The target is the PTS system glucose-specific EIIA component from Borreliella burgdorferi: MGFLDFFKKTATLDLIAPISGKVMSIDKVPDEAFAEKIVGDGIAILPTSNELLAPCDGKIGKIFKTNHAFSLETKEGVEIFVHFGINTLNLNGKGFTRVAEEGINVKQGEVIIRLDLEYLKEHSESVITPVVIANSDEVSSIEYSFGRLENDSEYILSSSTVLTEEIRHKISQTKPVIAGKDLVLRVKK

The starting binder is a nanobody, numbered sequentially along its chain: DVQLVESGGGLVQAGGSLRLSCAASGFDFSSSKLYWGRQAPGKGREWVSFITSSDSRTAYASSVKGRFTISRDNAKNTLYLQMNNLKPEDTALYYCAKFDFSDIGLAIASWGQGTQVTVSS

Modelled complex:
Amino acid sequence: MGFLDFFKKTATLDLIAPISGKVMSIDKVPDEAFAEKIVGDGIAILPTSNELLAPCDGKIGKIFKTNHAFSLETKEGVEIFVHFGINTLNLNGKGFTRVAEEGINVKQGEVIIRLDLEYLKEHSESVITPVVIANSDEVSSIEYSFGRLENDSEYILSSSTVLTEEIRHKISQTKPVIAGKDLVLRVKK
Amino acid sequence: DVQLVESGGGLVQAGGSLRLSCAASGFDFSSSKLYWGRQAPGKGREWVSFITSSDSRTAYASSVKGRFTISRDNAKNTLYLQMNNLKPEDTALYYCAKFDFSDIGLAIASWGQGTQVTVSS
């Protein structure tokens, strides 16, 4: 690993899907705090799997007492927030099992929360899962990865891209991402 | 601890203007994300406008965009909402709040007593 490769790794942070499913633009989340990027900037996933994984290496800050959401802080100071579903705190922890603990260091792909997706689909207002950079105004750039197109290329957009109807159509055509494997966000501090 | 005191509400005719103020204390104001919310009679709470710590980004609910302007004065630890071209549907109790990502997904508990805005037709 050369000196320049070392700097490239420390300049760019890759976030890997914390849950499998269809990646959607954040403005499709049926909650204005997420959709208007008040919480942060990122994407959402319509889930197909039963675990929330760490999207990158970091330290767990908060796991909400109802176990539906967690925060992760990287050594670079990027704050990541993963929130399963919308209004899911109202389930009082039903359908969620905490696996990790607050304050510990985790590696990308480690299980943080286990969940019962079928139960949550039946009892939640929405299962769409925001994955956001909570301190997005403190990073220099964010890129979204919406998954792979039919030709197997990653469909990656800058957060500054205006989402036209043509772009939204391409997003709708992408393949679901696989938790622990597929890129969903790229951040430069 | 955290205190947020809203003022500047009142009765105003449709088409009129009001400026709300929010005096803040007990936290690092200049480094905080802040917002205004409101609650109309018989309705749930809704957000109105948001401002980042660096004043680099603001956001508005679609119902108020173009009519309301959020701003902050870090020297006075005060958040403002300029409300122009007011409509009867803007009638509500208005709250300011510190946005903390650790409280996301909960009913926002740090709303103060609020300031009443009543817009007559």

All structures and binding effects described here come from computation rather than measurement.

## Candidate 1: position 102

Changing serine 102 to isoleucine, in the binder's CDR3 loop, lowers predicted affinity. A small hydroxyl side chain gives way to a branched hydrocarbon, but neither version can be placed reliably on the target, so contacts offer no explanation. The starting sequence remains the working design.

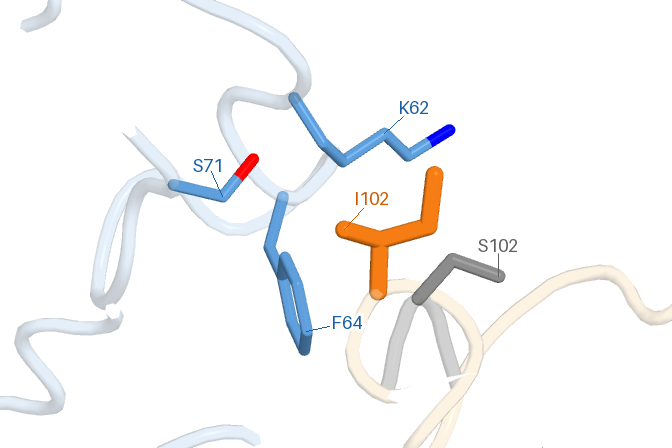
Serine 102 to isoleucine, with the old side chain in gray, the new one in orange and target Lys62, Phe64 and Ser71 in blue. The close-ups each come from a single predicted structure, whose polar contacts are dashed; the text goes by what most predictions agree on, which may be fewer bonds.

## Candidate 2: positions 102 and 105

Two CDR3 replacements, serine 102 to valine and glycine 105 to tyrosine, give a poorer predicted binder. Both add bulk, and losing glycine restricts the backbone, but with the complex still uncertain the cause is unknown.

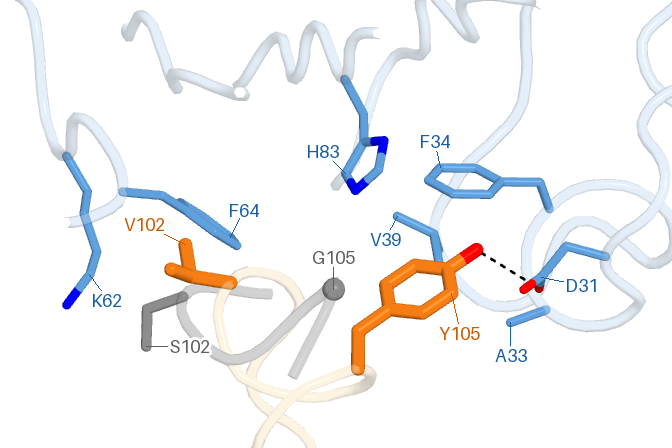
Serine 102 to valine and glycine 105 to tyrosine, with target residues including Phe34, Val39, Lys62 and Phe64.

## Candidate 3: positions 99 and 104

With phenylalanine 99 to leucine and isoleucine 104 to methionine, computed binding stays about level. Both CDR3 positions remain hydrophobic, and no dependable binding arrangement emerges. Neither replacement is kept.

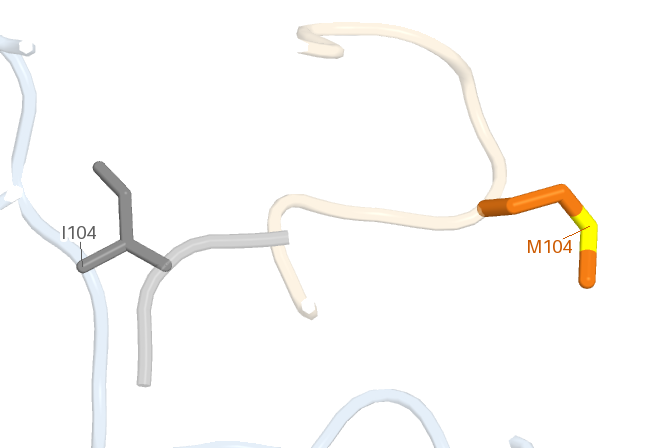
Isoleucine 104 to methionine, with the old binder overlaid on the new pose and no target residue near enough to draw.

## Candidate 4: positions 104 and 106

Changing isoleucine 104 to valine and leucine 106 to proline raises predicted affinity. The binder now takes a defined position. Its Val104 rests against target Lys65 and Leu89 and makes a backbone hydrogen bond to target His68, while its Pro106 meets target Phe34, Val39 and Phe81.

Proline may stiffen CDR3 in a shape that suits this hydrophobic patch, though the two contributions cannot be separated. Both replacements enter the working design.

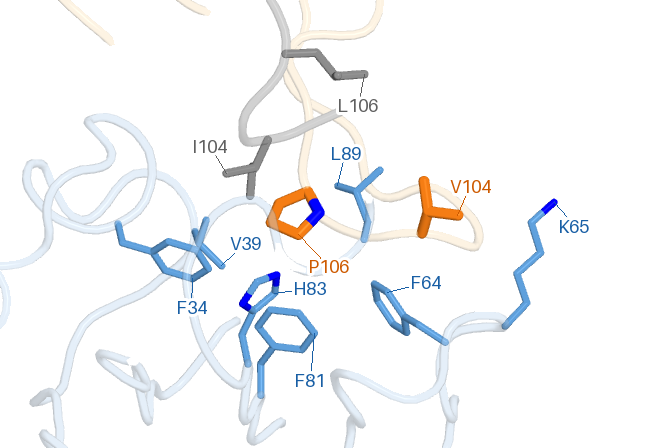
Isoleucine 104 to valine and leucine 106 to proline, with the old binder overlaid on the new pose near target Phe34, Val39, Lys65, Phe81 and Leu89.

## Candidate 5: position 56

In CDR2, serine 56 to lysine leaves predicted affinity essentially unchanged. The serine only grazes target Asp137, and lysine finds no steady partner despite its complementary charge.

Elsewhere, binder Trp47 gains contact with target Ile38, but binder Ser54, Phe101 and Val104 lose interactions with target Asp137, Val39 and His68, respectively. The working design keeps serine.

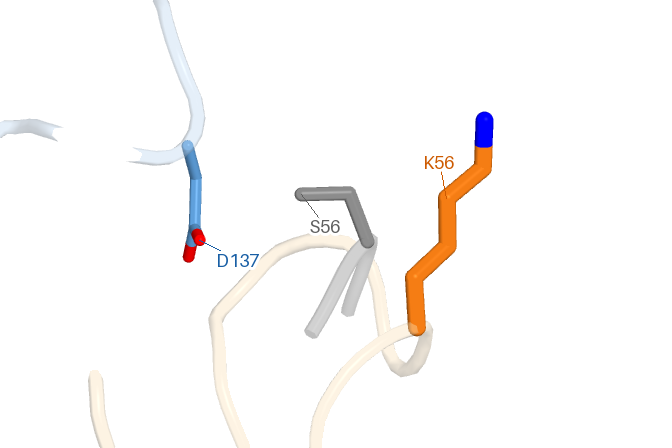
Serine 56 to lysine, beside target Asp137.

## Candidate 6: positions 33 and 101

When lysine 33 to leucine in CDR1 accompanies phenylalanine 101 to valine in CDR3, computed binding goes down sharply. In the working design, Lys33 hydrogen-bonds to the target backbone at Ile38, Val39 and Ala134, and Phe101 lies against target Val39, Phe64 and Phe81.

Leucine's side chain cannot donate hydrogen bonds, and valine covers less surface than an aromatic ring. Either loss could explain why this candidate has no reliable placement.

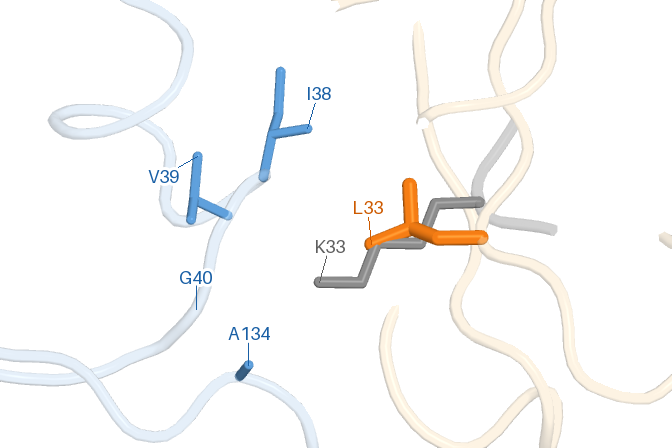
Lysine 33 to leucine, with target Ile38, Val39, Gly40 and Ala134.

## Candidate 7: positions 57 and 106

The candidate combining arginine 57 to tyrosine in CDR2 with proline 106 to isoleucine in CDR3 is predicted to bind worse. Beforehand, binder Arg57 lies along target Lys37 and hydrogen-bonds to its backbone, while Pro106 sits on the target's hydrophobic patch. Afterward the complex is uncertain. Losing proline's rigidity may matter, but so may losing the arginine.

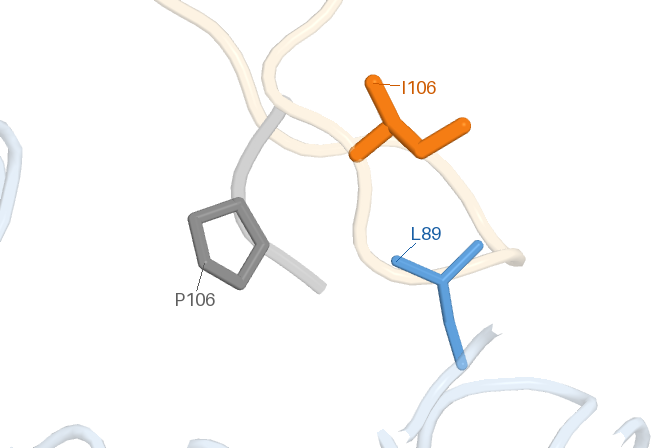
Proline 106 to isoleucine, with the old binder overlaid on the new pose near target Leu89.

## Candidate 8: positions 52 and 54

Threonine 52 to serine and serine 54 to threonine together make a better predicted binder. In effect, a methyl group moves along CDR2. Binder position 52 keeps its hydrogen bond to target Asp137 but stops pressing against it, while position 54 trades a hydrogen bond for close packing with that aspartate.

The loop may fit around Asp137 more comfortably this way. Although binder Pro106 loses contact with target Phe34, both replacements are carried forward.

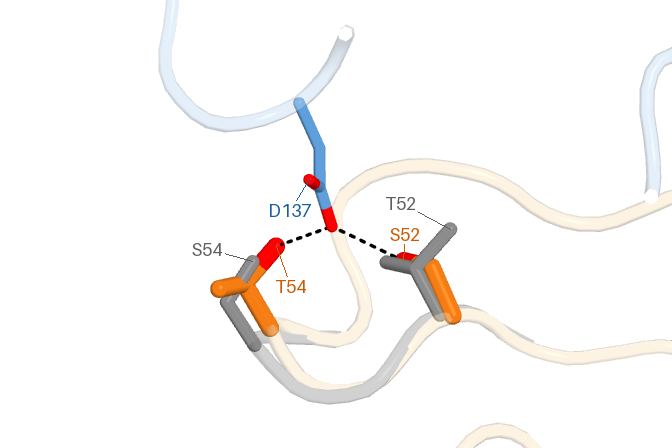
Threonine 52 to serine and serine 54 to threonine, around target Asp137.

## Candidate 9: position 57

With arginine 57 to histidine, computed binding goes up. Histidine preserves the packing against target Lys37, but hydrogen-bonds to the target backbone at Glu36 instead of Lys37.

Target Asp137 also gains hydrogen bonds from the side chain of binder Ser53 and the backbones of binder Ser53 and Thr54. The compact ring plausibly lets CDR2 settle closer. His57 joins the working design.

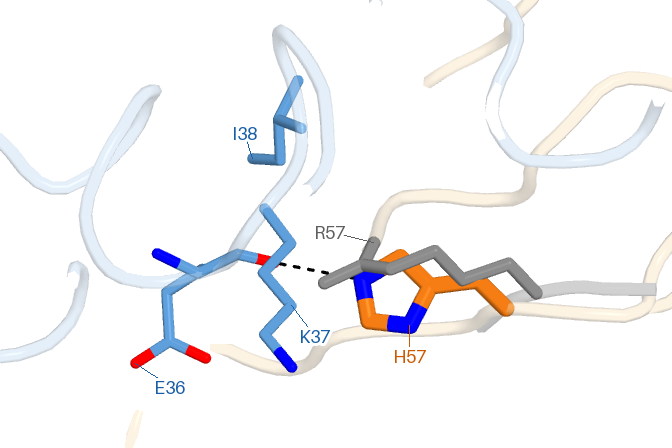
Arginine 57 to histidine, with target Glu36, Lys37 and Ile38.

## Candidate 10: position 102

Changing serine 102 to threonine makes no clear difference to predicted affinity. Either residue only brushes target Lys62 and Phe64, so the extra methyl seems to have little to engage. Binder Ser53 loses a hydrogen bond to target Asp137, and binder Asp103 its salt bridge to target Lys65, without evident cost. Ser102 stays.

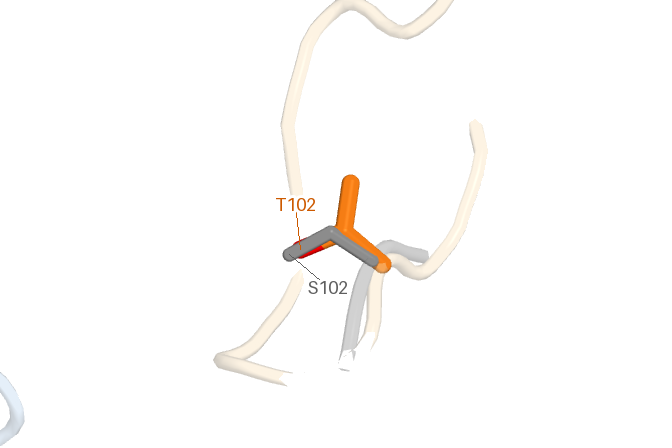
Serine 102 to threonine, with no target residue near enough to draw.

## Candidate 11: position 50

Phenylalanine 50 to tryptophan, in CDR2, yields a much poorer predicted binder. Phenylalanine rests on target Ile38. Tryptophan keeps that contact, reaches target Lys37 and hydrogen-bonds to the backbone of target Glu36, while binder Lys33 adds packing against Ile38.

However, binder Ser53 and Thr54 lose hydrogen bonds to target Asp137. The larger ring may gain its local contacts by displacing the rest of the loop.

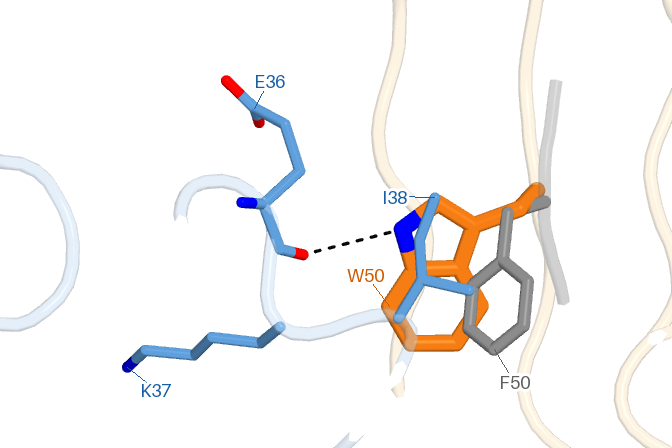
Phenylalanine 50 to tryptophan, with target Glu36, Lys37 and Ile38.

## Candidate 12: position 52

On changing serine 52 back to threonine, predicted affinity is lower. Packing replaces the hydrogen bond to target Asp137. Binder Ser56 also loses its bond to that aspartate, and binder Phe101 its contact with target Val39. This candidate isolates position 52 and suggests that a methyl group here crowds the polar network.

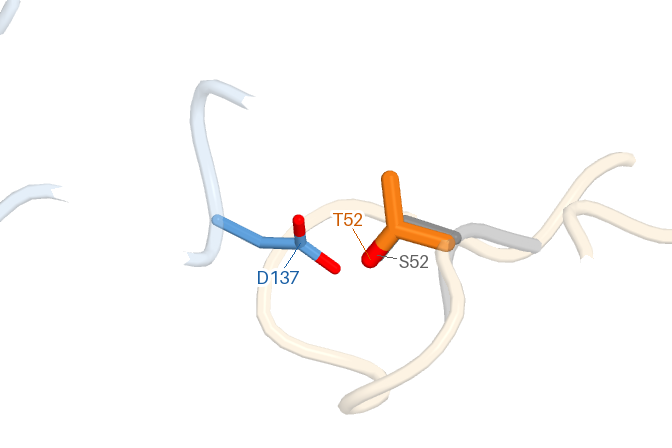
Serine 52 to threonine, beside target Asp137.

## Candidate 13: positions 54 and 59

With threonine 54 to arginine and alanine 59 to asparagine, both in CDR2, the binder is predicted to bind far worse. Arg54 forms a salt bridge with target Glu138 and keeps the backbone bond to target Asp137, but gives up threonine's side-chain contacts there. Asn59 hydrogen-bonds to target Glu36, which alanine hardly reaches.

Meanwhile, binder Ser56, His57 and Asp103 lose polar links to target Asp137, Glu36 and Lys65, respectively. The new interactions apparently cannot repay those losses.

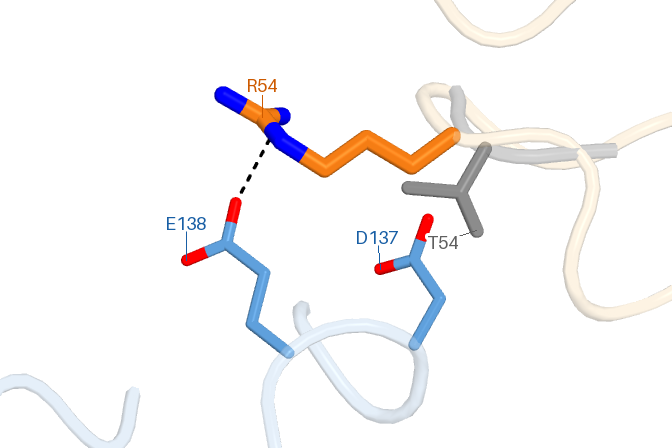
Threonine 54 to arginine, with target Asp137 and Glu138.

## Candidate 14: positions 57 and 101

Histidine 57 to glutamine plus phenylalanine 101 to serine sends computed binding steeply down. The binder no longer has a dependable placement. Serine is probably too small and polar to replace phenylalanine against target Val39, Phe64 and Phe81, although disturbing the histidine's contacts with target Glu36 and Lys37 may also contribute.

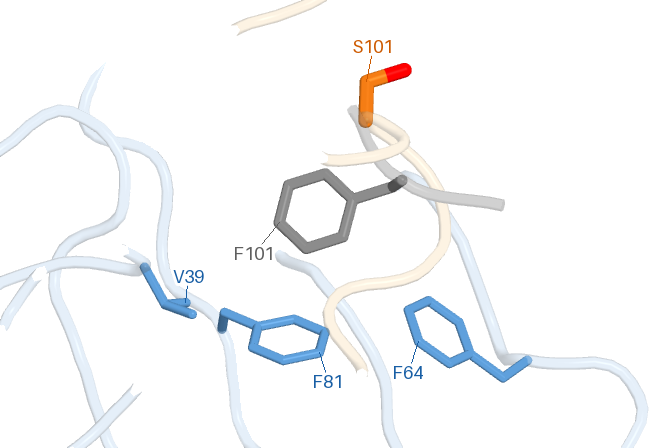
Phenylalanine 101 to serine, with target Val39, Phe64 and Phe81.

## Candidate 15: position 50

After changing phenylalanine 50 to methionine, predicted affinity is much lower. The aromatic contact with target Ile38 is removed, and the whole complex becomes uncertain. Methionine is hydrophobic too, which suggests that the ring's flat, rigid shape matters here.

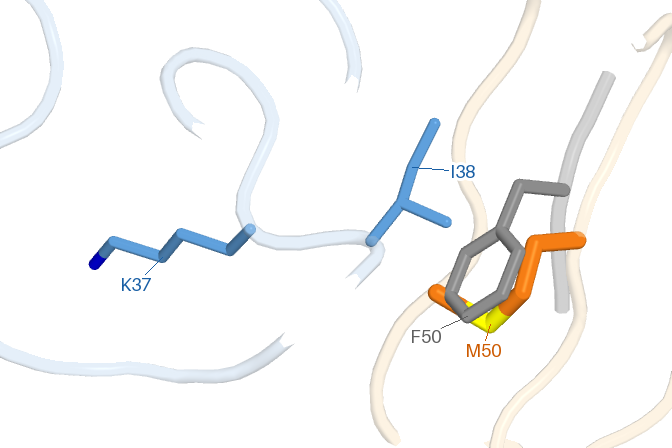
Phenylalanine 50 to methionine, with target Lys37 and Ile38.

## Candidate 16: positions 33 and 57

Pairing lysine 33 to valine with histidine 57 to aspartate produces a far poorer predicted binder, with no trustworthy arrangement on the target. Valine cannot reproduce lysine's hydrogen bonds to the target backbone, and aspartate brings negative charge where histidine bonds to the backbone of target Glu36. Either could be responsible.

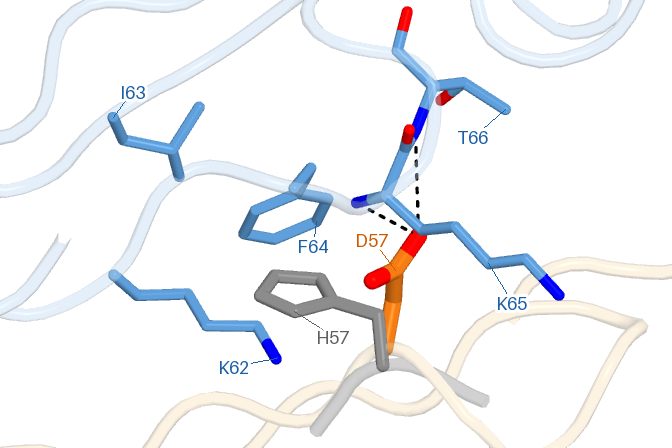
Histidine 57 to aspartate, with the old binder overlaid on the new pose near target Lys62 through Thr66.

## Candidate 17: position 50

With phenylalanine 50 to tyrosine, computed binding goes down. The ring still rests on target Ile38 and adds a hydrogen bond to its backbone, while binder Ala59 gains contact with target Glu36. Yet binder Ser53 and Thr54 lose hydrogen bonds to target Asp137, as with tryptophan. Even an added hydroxyl seems enough to shift CDR2, and Phe50 stays.

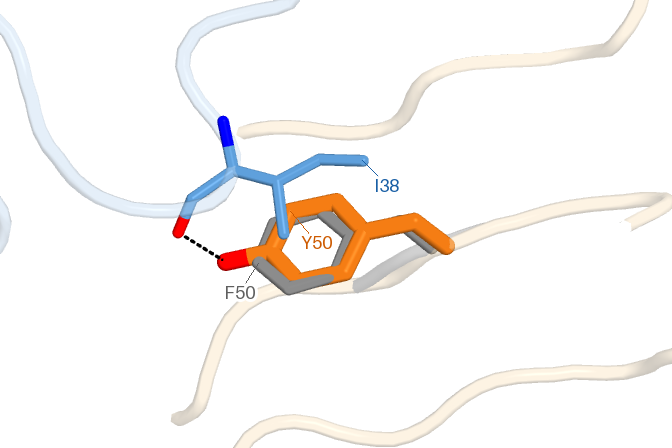
Phenylalanine 50 to tyrosine, beside target Ile38.

## What this target wants

The best design overall is candidate 9, carrying Ser52, Thr54, His57, Val104 and Pro106. It is predicted to bind far better than the start, and its interface is modelled with moderate confidence.

Its sequence is: DVQLVESGGGLVQAGGSLRLSCAASGFDFSSSKLYWGRQAPGKGREWVSFISSTDSHTAYASSVKGRFTISRDNAKNTLYLQMNNLKPEDTALYYCAKFDFSDVGPAIASWGQGTQVTVSS

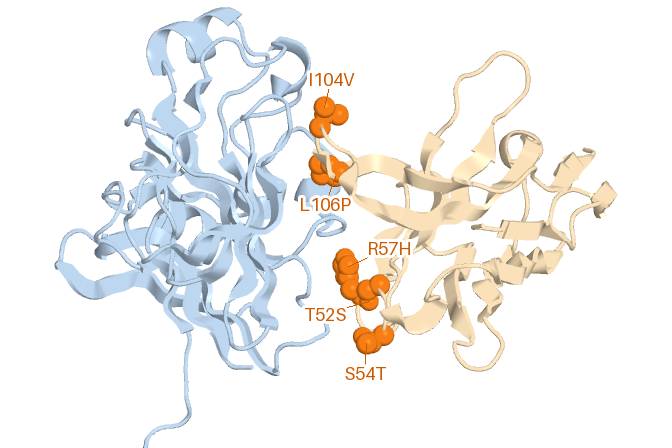
The final complex, with the target in pale blue, the binder in pale orange and side chains that differ from the start as orange spheres.

The predictions favor small hydroxyl side chains around target Asp137, supplied by binder Ser52, Ser53, Thr54 and Ser56, with serine preferred over threonine at 52. Nearby, they favor histidine over arginine at binder position 57, against target Glu36 and Lys37. On target Ile38, binder Phe50 outperforms tryptophan, tyrosine and methionine, and binder Tyr35, Trp47 and Phe99 add further packing.

In CDR3, the favored design covers target Val39, Phe64, Phe81 and Leu89 with aromatic Phe101 and compact, nonpolar Val104 and Pro106. Its acidic Asp103 pairs with target Lys62 and Lys65, while its Lys33 in CDR1 donates hydrogen bonds to the target backbone. These roles rest on modelled contacts or paired replacements, so their individual weight is less certain.

The predictions argue against stripping out Lys33 or Phe101, and show no benefit from enlarging Ser102 or adding positive charge at binder position 56. They also disfavor new contacts that come at the expense of the hydrogen bonds around target Asp137.